Mutations in a minibinder against an N-acetyltransferase domain-containing protein

The target was an N-acetyltransferase domain-containing protein, possibly a single domain of it. Its site combined a largely hydrophobic helical stretch, strands bearing several charged side chains, and nearby loops.

Target sequence: MKIETAHSSHFERLVAIWESSVRATHHFLQESDIAALRPLLLNAYLPNLTVVMARDDAGVIHGFLGVDENRIEMLFVDDASRGKGVGKLLLHYAIAEFGVNEVDVNEQNPQGVAFYRHMGFVQVGRSEVDGQGNPFPLLHMRLNRD

Starting binder, 79 residues: SQEEIEREFERLLRELRRAARRGDREEQLRLGVQLVEVAKESGDLEMFDTLFIVMQERGVPKDIVREVLKAMREYVRIN

The two are predicted to dock like this:
């Protein structure tokens, strides 16, 4: 598994990974929520973040991470690829290469929260609603480093 | 009303296209952020999509697009 920079030719696959992942981990989202967010991921987020992806020797993309400065803006692993250390590989790369130390994660995604805690992030805040006012609380987490 | 919001959004998009043609960076940023505020008021995520498509098509500088994205993502999260 190698970490590579993603380019626009990869974005449709990354969107597919995002869809698979959020369906499996963000059960509070409706299909209409996912449909509304999909074009924003494709047209607003992916083109305007630093994006890295994890590829195996066969060329299959298993996950990706999007960064803006020191913030993790997105980290998604294809649902079929979970449990293979892909998320950890991506996050270690981003910490080392980009100095990432902040992330927001939905409280209702307990596997995501547990992942970041295992990786050394701690909760430093909480918002009861997301920026749209939906009842999807966000935990604000920061990497606890010496 | 929603009709008034849509008319204001379209008016500001026309102004953004003009600012992009002139290379007016300060005006592109101001209008981009203003368009985010109108889209937030509408509650319609398609307005955000339209905004980013227009900025790309008109060659709005990447640093300006990133600032407009920062304004949007305080409202719309996908993580």
């Amino acid at each position: 598994m190698k970490i590579e920079t993603a380019h626009s030719s990869h974005f449709e696959r990354l969107v597919a990974i995002w869809e698979s992942s959020v369906r499996a981990t963000h059960h509070f989202l409706q299909e209409s929520d996912i449909a509304a967010l999909r074009p924003l991921l494709l047209n607003a987020y992916l083109p305007n973040l630093t994006v890295v992806m994890a590829r195996d020797d066969a060329g299959v993309i298993h996950g990706f991470l999007g960064v803006d400065e020191n913030r993790i803006e997105m980290l998604f692993v294809d649902d079929a690829s979970r449990g293979k250390g892909v998320g950890k590989l991506l996050l270690h790369y981003a910490i080392a290469e980009f100095g990432v130390n902040e992330v927001d994660v939905n409280e209702q995604n307990p596997q995501g929260v547990a992942f970041y805690r295992h990786m050394g992030f701690v909760q430093v805040g909480r918002s009861e609603v997301d920026g749209q006012g939906n009842p999807f609380p966000l935990l604000h987490m920061r990497l606890n480093r010496d | 009303s929603q009709e008034e919001i849509e008319r204001e959004f379209e008016r500001l998009l026309r102004e953004l296209r003009r600012a992009a043609r002139r290379g007016d960076r300060e005006e592109q940023l101001r209008l981009g952020v203003q368009l985010v505020e109108v889209a937030k008021e509408s509650g319609d995520l398609e307005m955000f999509d339209t905004l980013f498509i227009v900025m790309q098509e008109r060659g709005v500088p990447k640093d300006i697009v990133r600032e407009v994205l920062k304004a949007m993502r305080e409202y719309v999260r996908i993580n």

All structures and outcomes here were computational predictions, and none was measured in an experiment.

At the start, the binder's third helix lay against target Ala36, Leu40, Asn43 and Ala44. Its fourth helix crossed target Tyr45 and brought basic side chains to target Asp68, Glu69 and Glu73, while its C-terminal tail reached target Leu37, Leu41, Met74 and Asp104. Each mutant was made from, and compared with, the current lead, initially this design.

The first mutant combined F52I and Y75Q. Binder Phe52 had rested on target Ala44, while binder Tyr75 lay on target Gly131 and shared a backbone hydrogen bond with target Gln132. The pair was computed to be strongly unfavorable. No reliable binding pose emerged, suggesting that at least one aromatic ring helped seat the binder.

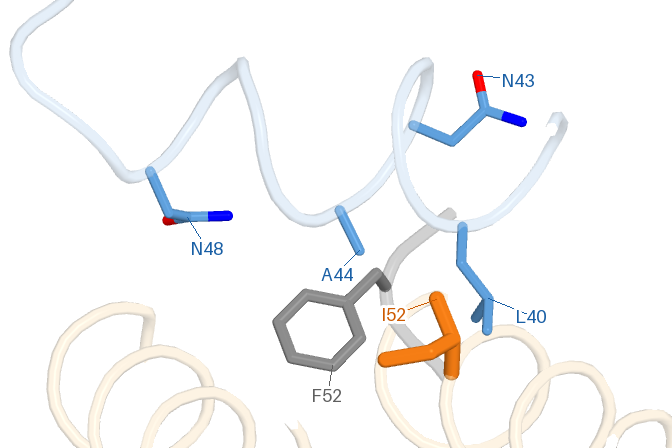
F52I beside target Leu40, Asn43 and Ala44, with the old side chain gray, the new one orange and target residues blue. Throughout, dashed lines are the polar contacts of just the one model drawn; the discussion ignores those that don't recur across predictions.

L45H and N79I came next. Binder Leu45 had touched target Ala36 and Leu40, and binder Asn79 had hydrogen-bonded to the backbone of target Asp104. The computed effect was unfavorable. The histidine kept the leucine's partners and added a hydrogen bond to target Gln132, while the isoleucine lay against target Asn106. Either a polar ring on a hydrophobic patch or the lost terminal hydrogen bond could have been responsible.

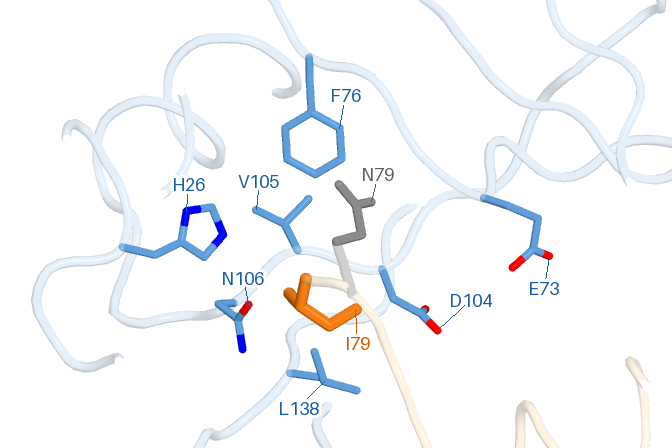
N79I among target Asp104, Val105 and Asn106.

I53V shortened a third-helix side chain that leaned on target Asn43. It was computed to be roughly neutral, and the current lead stayed. Valine reached the same residue, so the extra carbon apparently contributed little.

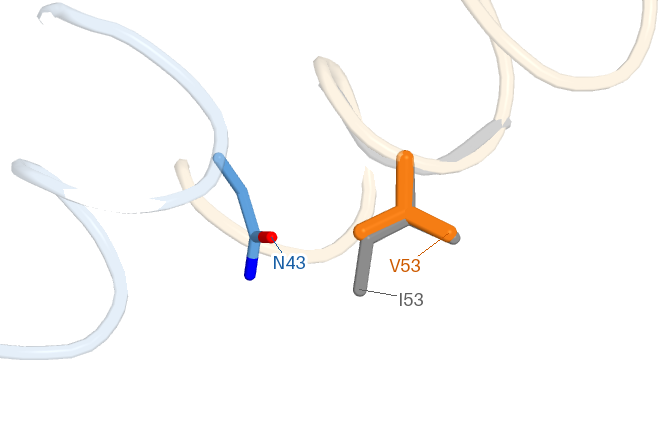
I53V next to target Asn43.

K70R was paired with I78V. Binder Lys70 had formed a salt bridge with target Glu69, and binder Ile78 had sat among target Leu37, Leu41, Tyr45 and Met74. Computed to be favorable, this mutant became the current lead. The arginine bridged both target Asp68 and Glu69, as its broad charged group allows. The valine gave up target Leu37 but gained a backbone hydrogen bond to target Trp18, and binder Val65 met target Asn48. Better charge pairing, a better-seated tail or both may have helped.

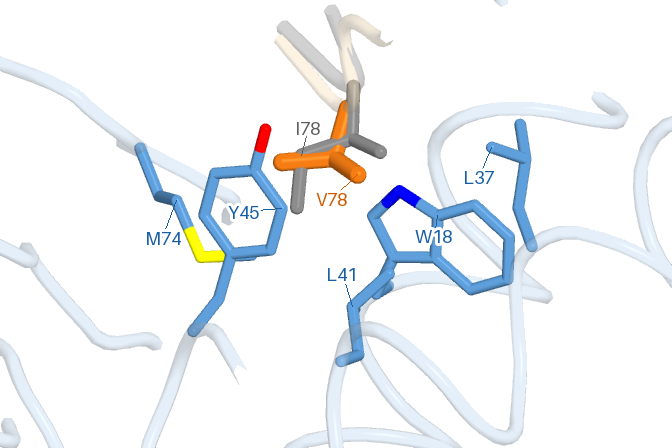
I78V with target Trp18, Leu37, Leu41, Tyr45 and Met74.

V76I enlarged a tail residue whose backbone hydrogen-bonded to target Tyr45. The mutation was computed to be unfavorable. Isoleucine kept that bond and reached target Leu40, but binder Arg77 lost its contact with target Asp104 and its proximity to target Arg71. The added bulk may have displaced the neighboring tail.

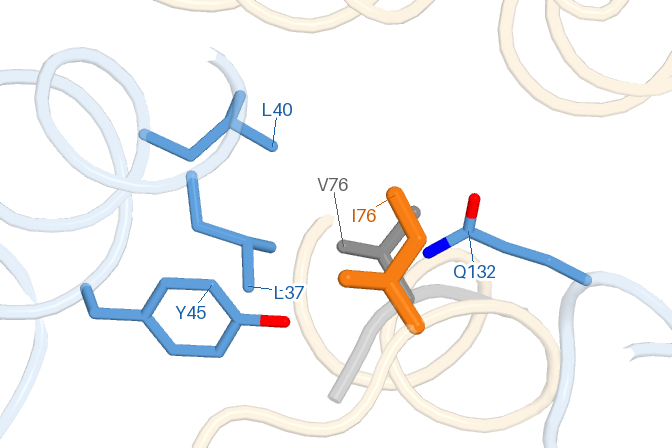
V76I near target Leu40, Tyr45 and Gln132.

Another mutant carried I53Q and R73W. Binder Ile53 had touched target Asn43, while binder Arg73 lay on target Tyr45 and formed salt bridges with target Asp68 and Glu73, close to the like charge of target Arg71. The prediction was highly unfavorable, and the binder could not be placed with confidence. Removing a positive charge from between acidic residues was a plausible cause, although the glutamine may have contributed.

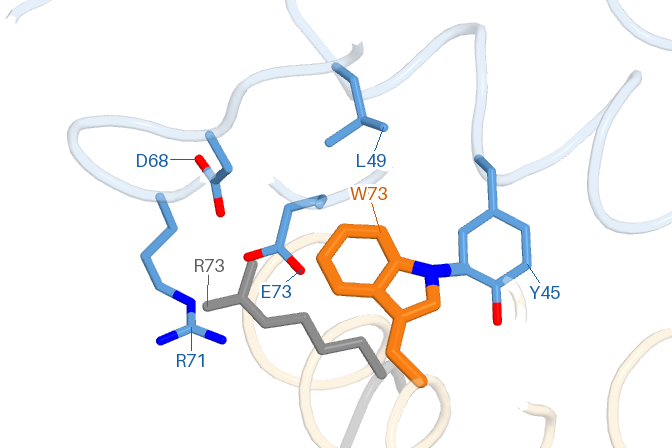
R73W with target Tyr45, Asp68, Arg71 and Glu73.

L69Y altered a fourth-helix leucine that contacted target Ala44, Tyr45 and Leu49. It was computed to be favorable and was carried forward. The tyrosine lay against target Tyr45, Asn48 and Leu49 and hydrogen-bonded to target Glu73. Binder Met72 also gained target Ala44 and binder Glu74 paired with target Arg71, while binder Val65 left target Asn48. Tyrosine probably suited this border between hydrophobic and charged surfaces, offering its ring to one and its hydroxyl to the other.

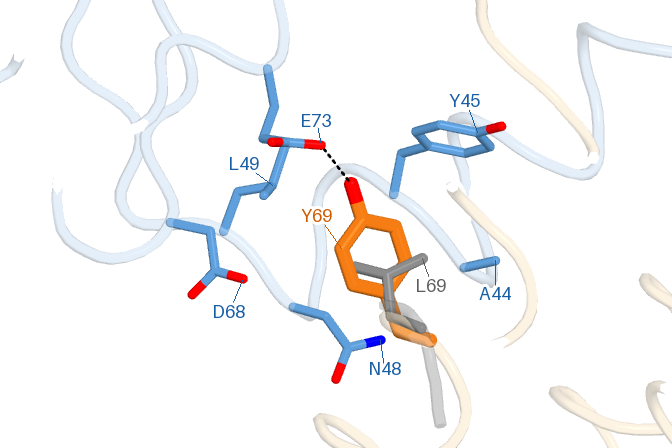
L69Y among target Tyr45, Asn48, Leu49 and Glu73.

N79I was then made alone. In the current lead, binder Asn79 hydrogen-bonded to the backbones of target Asp104 and Asn106. The computed outcome was essentially unchanged, and the mutation was not kept. Isoleucine settled on target Met74, perhaps offsetting the lost bonds, and the salt bridge from binder Glu74 disappeared. This pointed to L45H as the earlier liability, though the background had since changed.

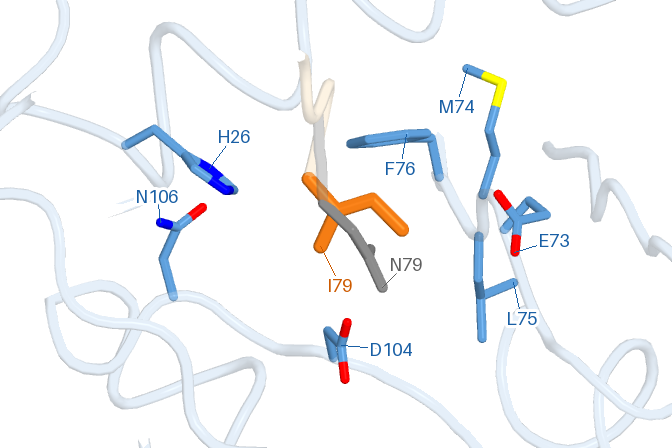
N79I with target Met74, Asp104 and Asn106.

L45A and Y69N were introduced together. Binder Leu45 had covered target Ala36 and Leu40, and binder Tyr69 had engaged target Tyr45, Asn48, Leu49 and Glu73. This combination was computed to be very unfavorable. It gave no dependable pose, probably because both contacting helices lost hydrophobic surface at once.

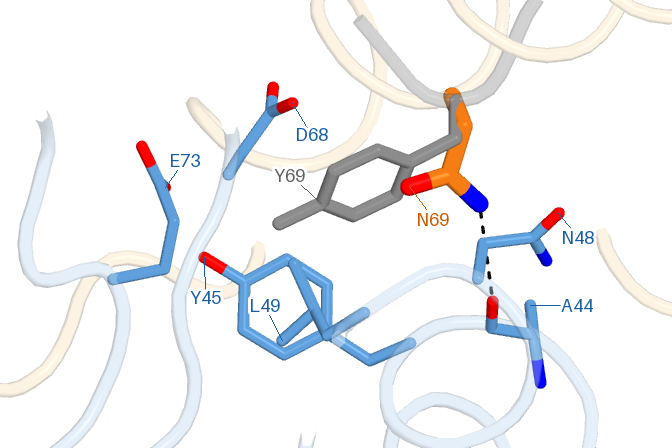
Y69N beside target Tyr45, Asn48, Leu49 and Glu73.

L45D and V76L changed the same leucine over target Ala36 and Leu40, along with the valine whose backbone bonded to target Tyr45. A strongly unfavorable result was computed. The aspartate stayed on the patch and hydrogen-bonded to target Gln132. Binder Leu76 touched that glutamine but lacked the backbone bond, and binder Glu74 lost its salt bridge. A charge against hydrophobic side chains and a crowded tail were both plausible costs.

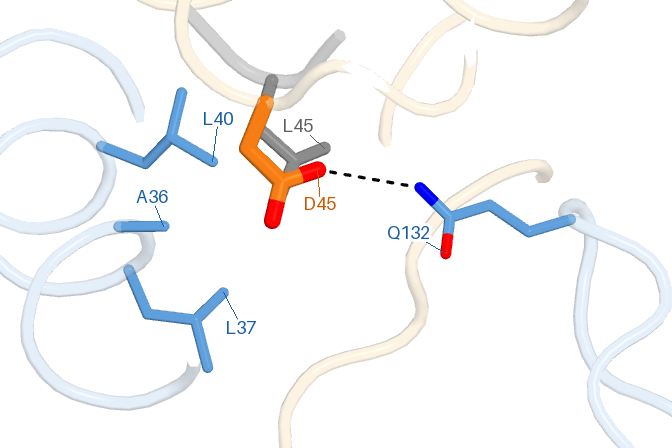
L45D near target Ala36, Leu40 and Gln132.

E74L replaced the binder glutamate that paired with target Arg71, and was computed to be unfavorable. Leucine found no lasting partner and binder Tyr75 lost its packing against target Gln132, although binder Arg66 gained a salt bridge to target Asp68. An acid seemed preferable here, but N79I had lost the same pairing without penalty, so the bridge was probably only part of the explanation.

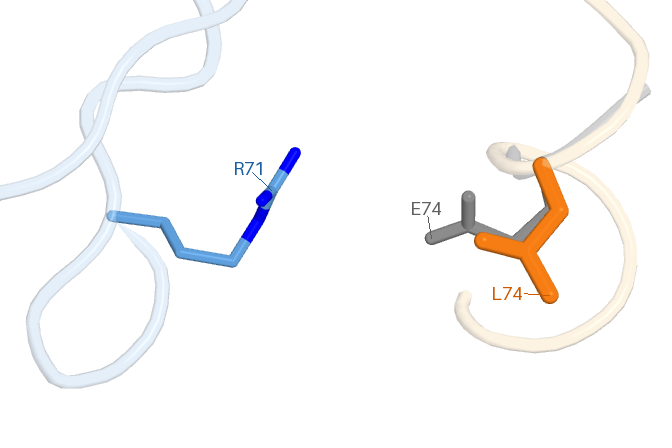
E74L opposite target Arg71.

R66T came with Y75N. Binder Arg66 had only grazed target Asn48 and Asp68, whereas binder Tyr75 lay on target Gly131 and Gln132, with a backbone bond to the latter. The mutant was computed to be markedly unfavorable. The asparagine made no stable contact, binder Leu45 left target Leu40, and binder Glu74 left target Arg71. New hydrogen bonds from binder Thr66 and Lys62 around target Asn48 did not compensate. As in the first mutant, losing the tyrosine ring was a likely but unisolated cause.

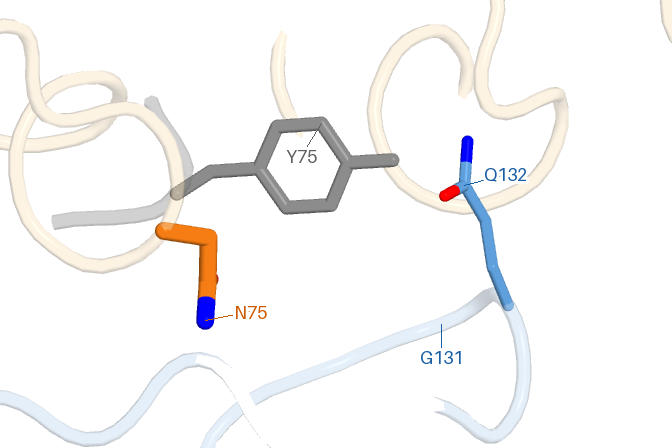
Y75N beside target Gly131 and Gln132.

M72H and E74A both fell in the fourth helix, where the methionine had contacted target Ala44 and Tyr45 and the glutamate target Arg71. Their computed effect was highly unfavorable. The binder shifted, with the histidine hydrogen-bonding to target Tyr45 and the alanine also touching it. Binder Tyr75 and Val76 lost their backbone bonds to the target. A polar ring in the hydrophobic center, the missing charge or both may have moved the helix.

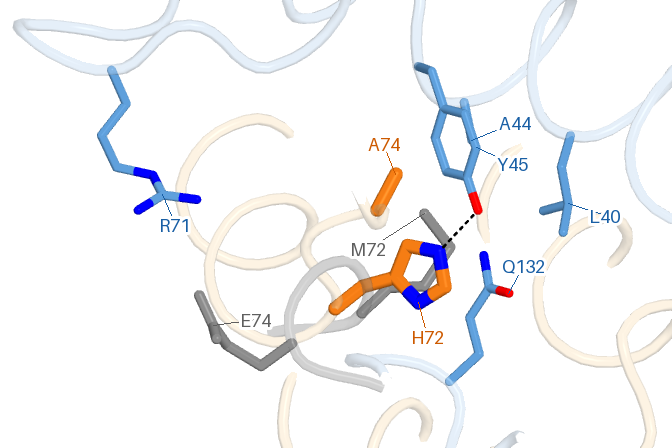
M72H and E74A with target Ala44, Tyr45, Arg71 and Gln132.

L45V and Y75D replaced the leucine on target Ala36 and Leu40 and the tyrosine on target Gly131 and Gln132. Together they were computed to be strongly unfavorable. Valine reached only target Ala36, and aspartate only target Gly131, without the backbone bond. Both side chains appeared too small to cover the surfaces they inherited.

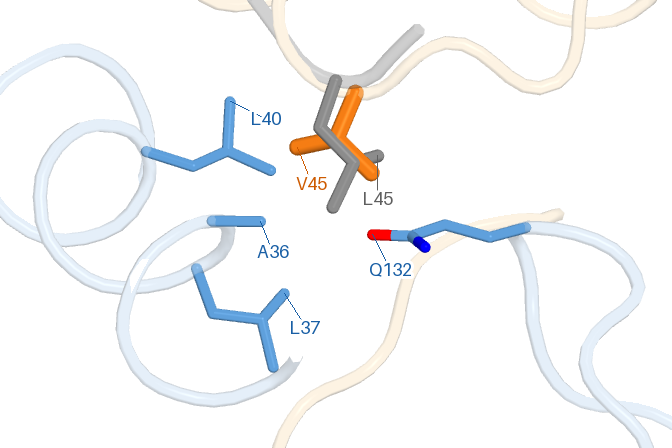
L45V near target Ala36, Leu37 and Leu40.

Y69L and V78L followed. Binder Tyr69 had lain on target Tyr45, Asn48 and Leu49 and bonded to target Glu73, while binder Val78 now touched target Leu37, Tyr45 and Met74. The outcome was computed to be unfavorable. Binder Leu78 added target Leu41, but binder Leu69 returned to its original contacts, and the gains at binder Met72 and Glu74 vanished. Undoing L69Y probably explained at least part of the decline.

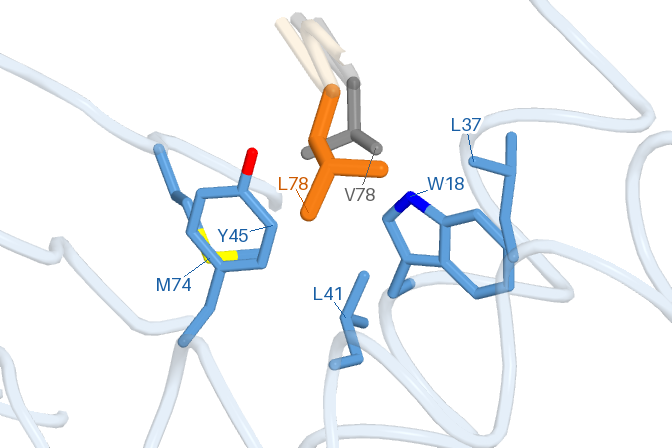
V78L among target Leu37, Leu41, Tyr45 and Met74.

R66N and V78M changed the arginine brushing target Asn48 and Asp68 and the valine against target Leu37, Tyr45 and Met74. The prediction came out unfavorable. The asparagine only skimmed target Asn48, the methionine added target Leu41, and binder Lys62 and Val76 gained contacts. These changes did not explain the result.

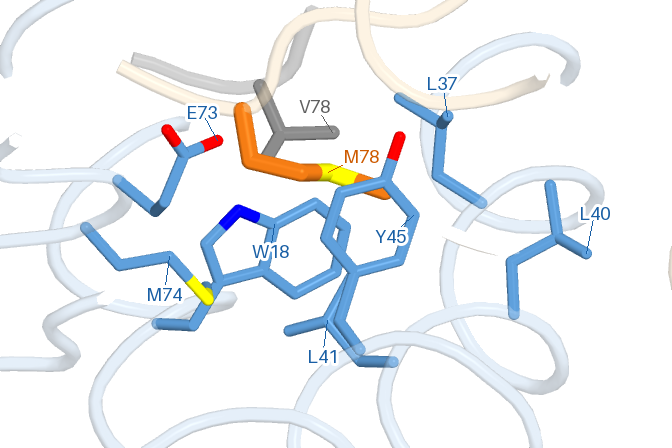
V78M with target Trp18, Leu37, Leu41, Tyr45 and Met74.

D49N and I53L lay in the third helix. Binder Asp49 had touched target Pro39 and hydrogen-bonded to target Asn43, on which binder Ile53 also rested. This mutant was computed to be favorable and became the current lead. The contacts were unchanged and so offered no explanation. Removing a negative charge near an acidic target, or leucine's greater preference for helices, might have helped.

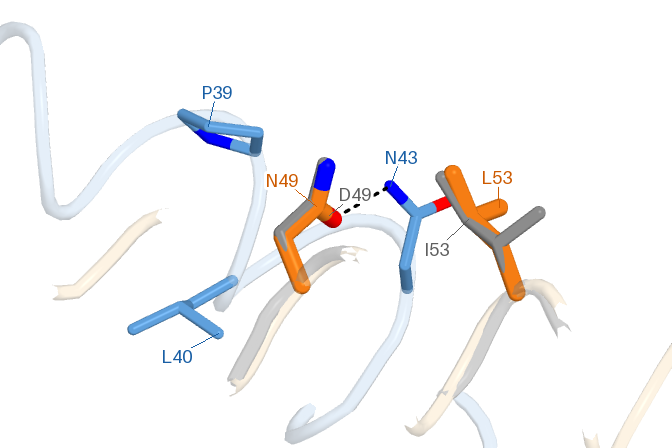
D49N and I53L beside target Pro39, Leu40 and Asn43.

R66W was combined with M72S. Binder Arg66 had made only glancing contact with target Asn48, and binder Met72 had covered target Ala44 and Tyr45. The pair was computed to be very unfavorable. Tryptophan lay against target Asp68 and hydrogen-bonded to it, but serine had no steady partner and binder Arg77 left target Leu138. Lost methionine packing was a likely cause, though neither mutation was tested alone.

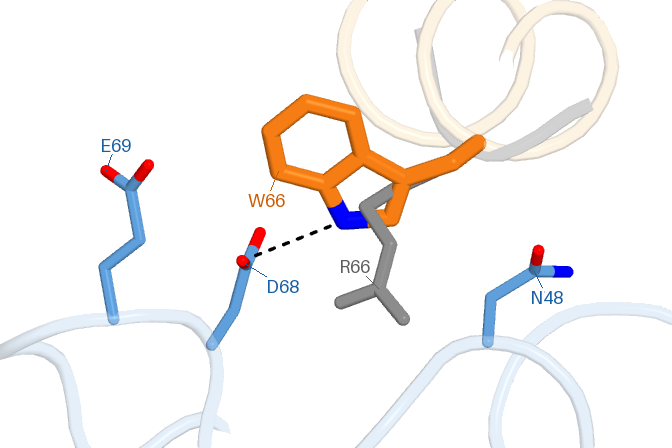
R66W near target Asn48, Asp68 and Glu69.

The best design carried D49N, I53L, L69Y, K70R and I78V. It was computed to be far more favorable than the start, with a confidently predicted interface.

Final binder: SQEEIEREFERLLRELRRAARRGDREEQLRLGVQLVEVAKESGDLEMFNTLFLVMQERGVPKDIVREVYRAMREYVRVN

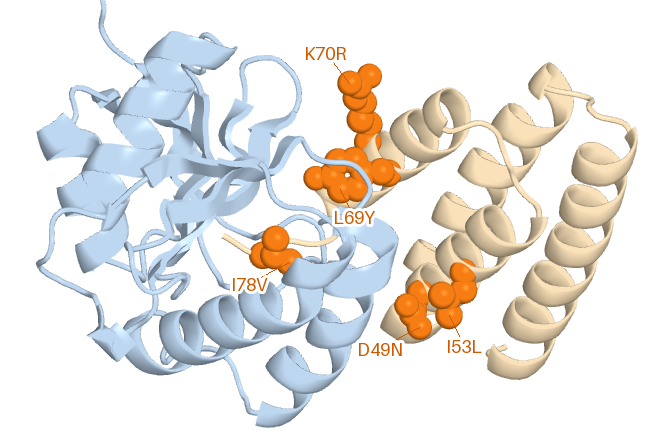
The whole final complex, with the target pale blue, the binder pale orange and side chains that differ from the start as orange spheres.

The predictions favored a binder that covered the target's helical stretch with hydrophobic side chains, supplied by binder Leu45, Phe48, Phe52 and Met72. The clearest single gain was binder Tyr69, which joined that packing to a hydrogen bond with target Glu73. Binder Tyr75 held the target's Gly131 and Gln132 loop, and binder Asn49 and Leu53 were preferred as a pair around target Asn43. Charges were best matched, with binder Arg70 and Arg73 facing the target's Asp68, Glu69 and Glu73, and binder Glu74 facing target Arg71. In the binder's tail, the predictions favored compact valines at positions 76 and 78, while position 79 tolerated isoleucine.

They disfavored enlarging those valines, removing the charge at binder position 73 or 74, and putting small or polar residues at binder positions 45, 69, 72 and 75, although most of that evidence came from paired mutations. New hydrogen bonds at the rim did not rescue mutants that had lost central packing.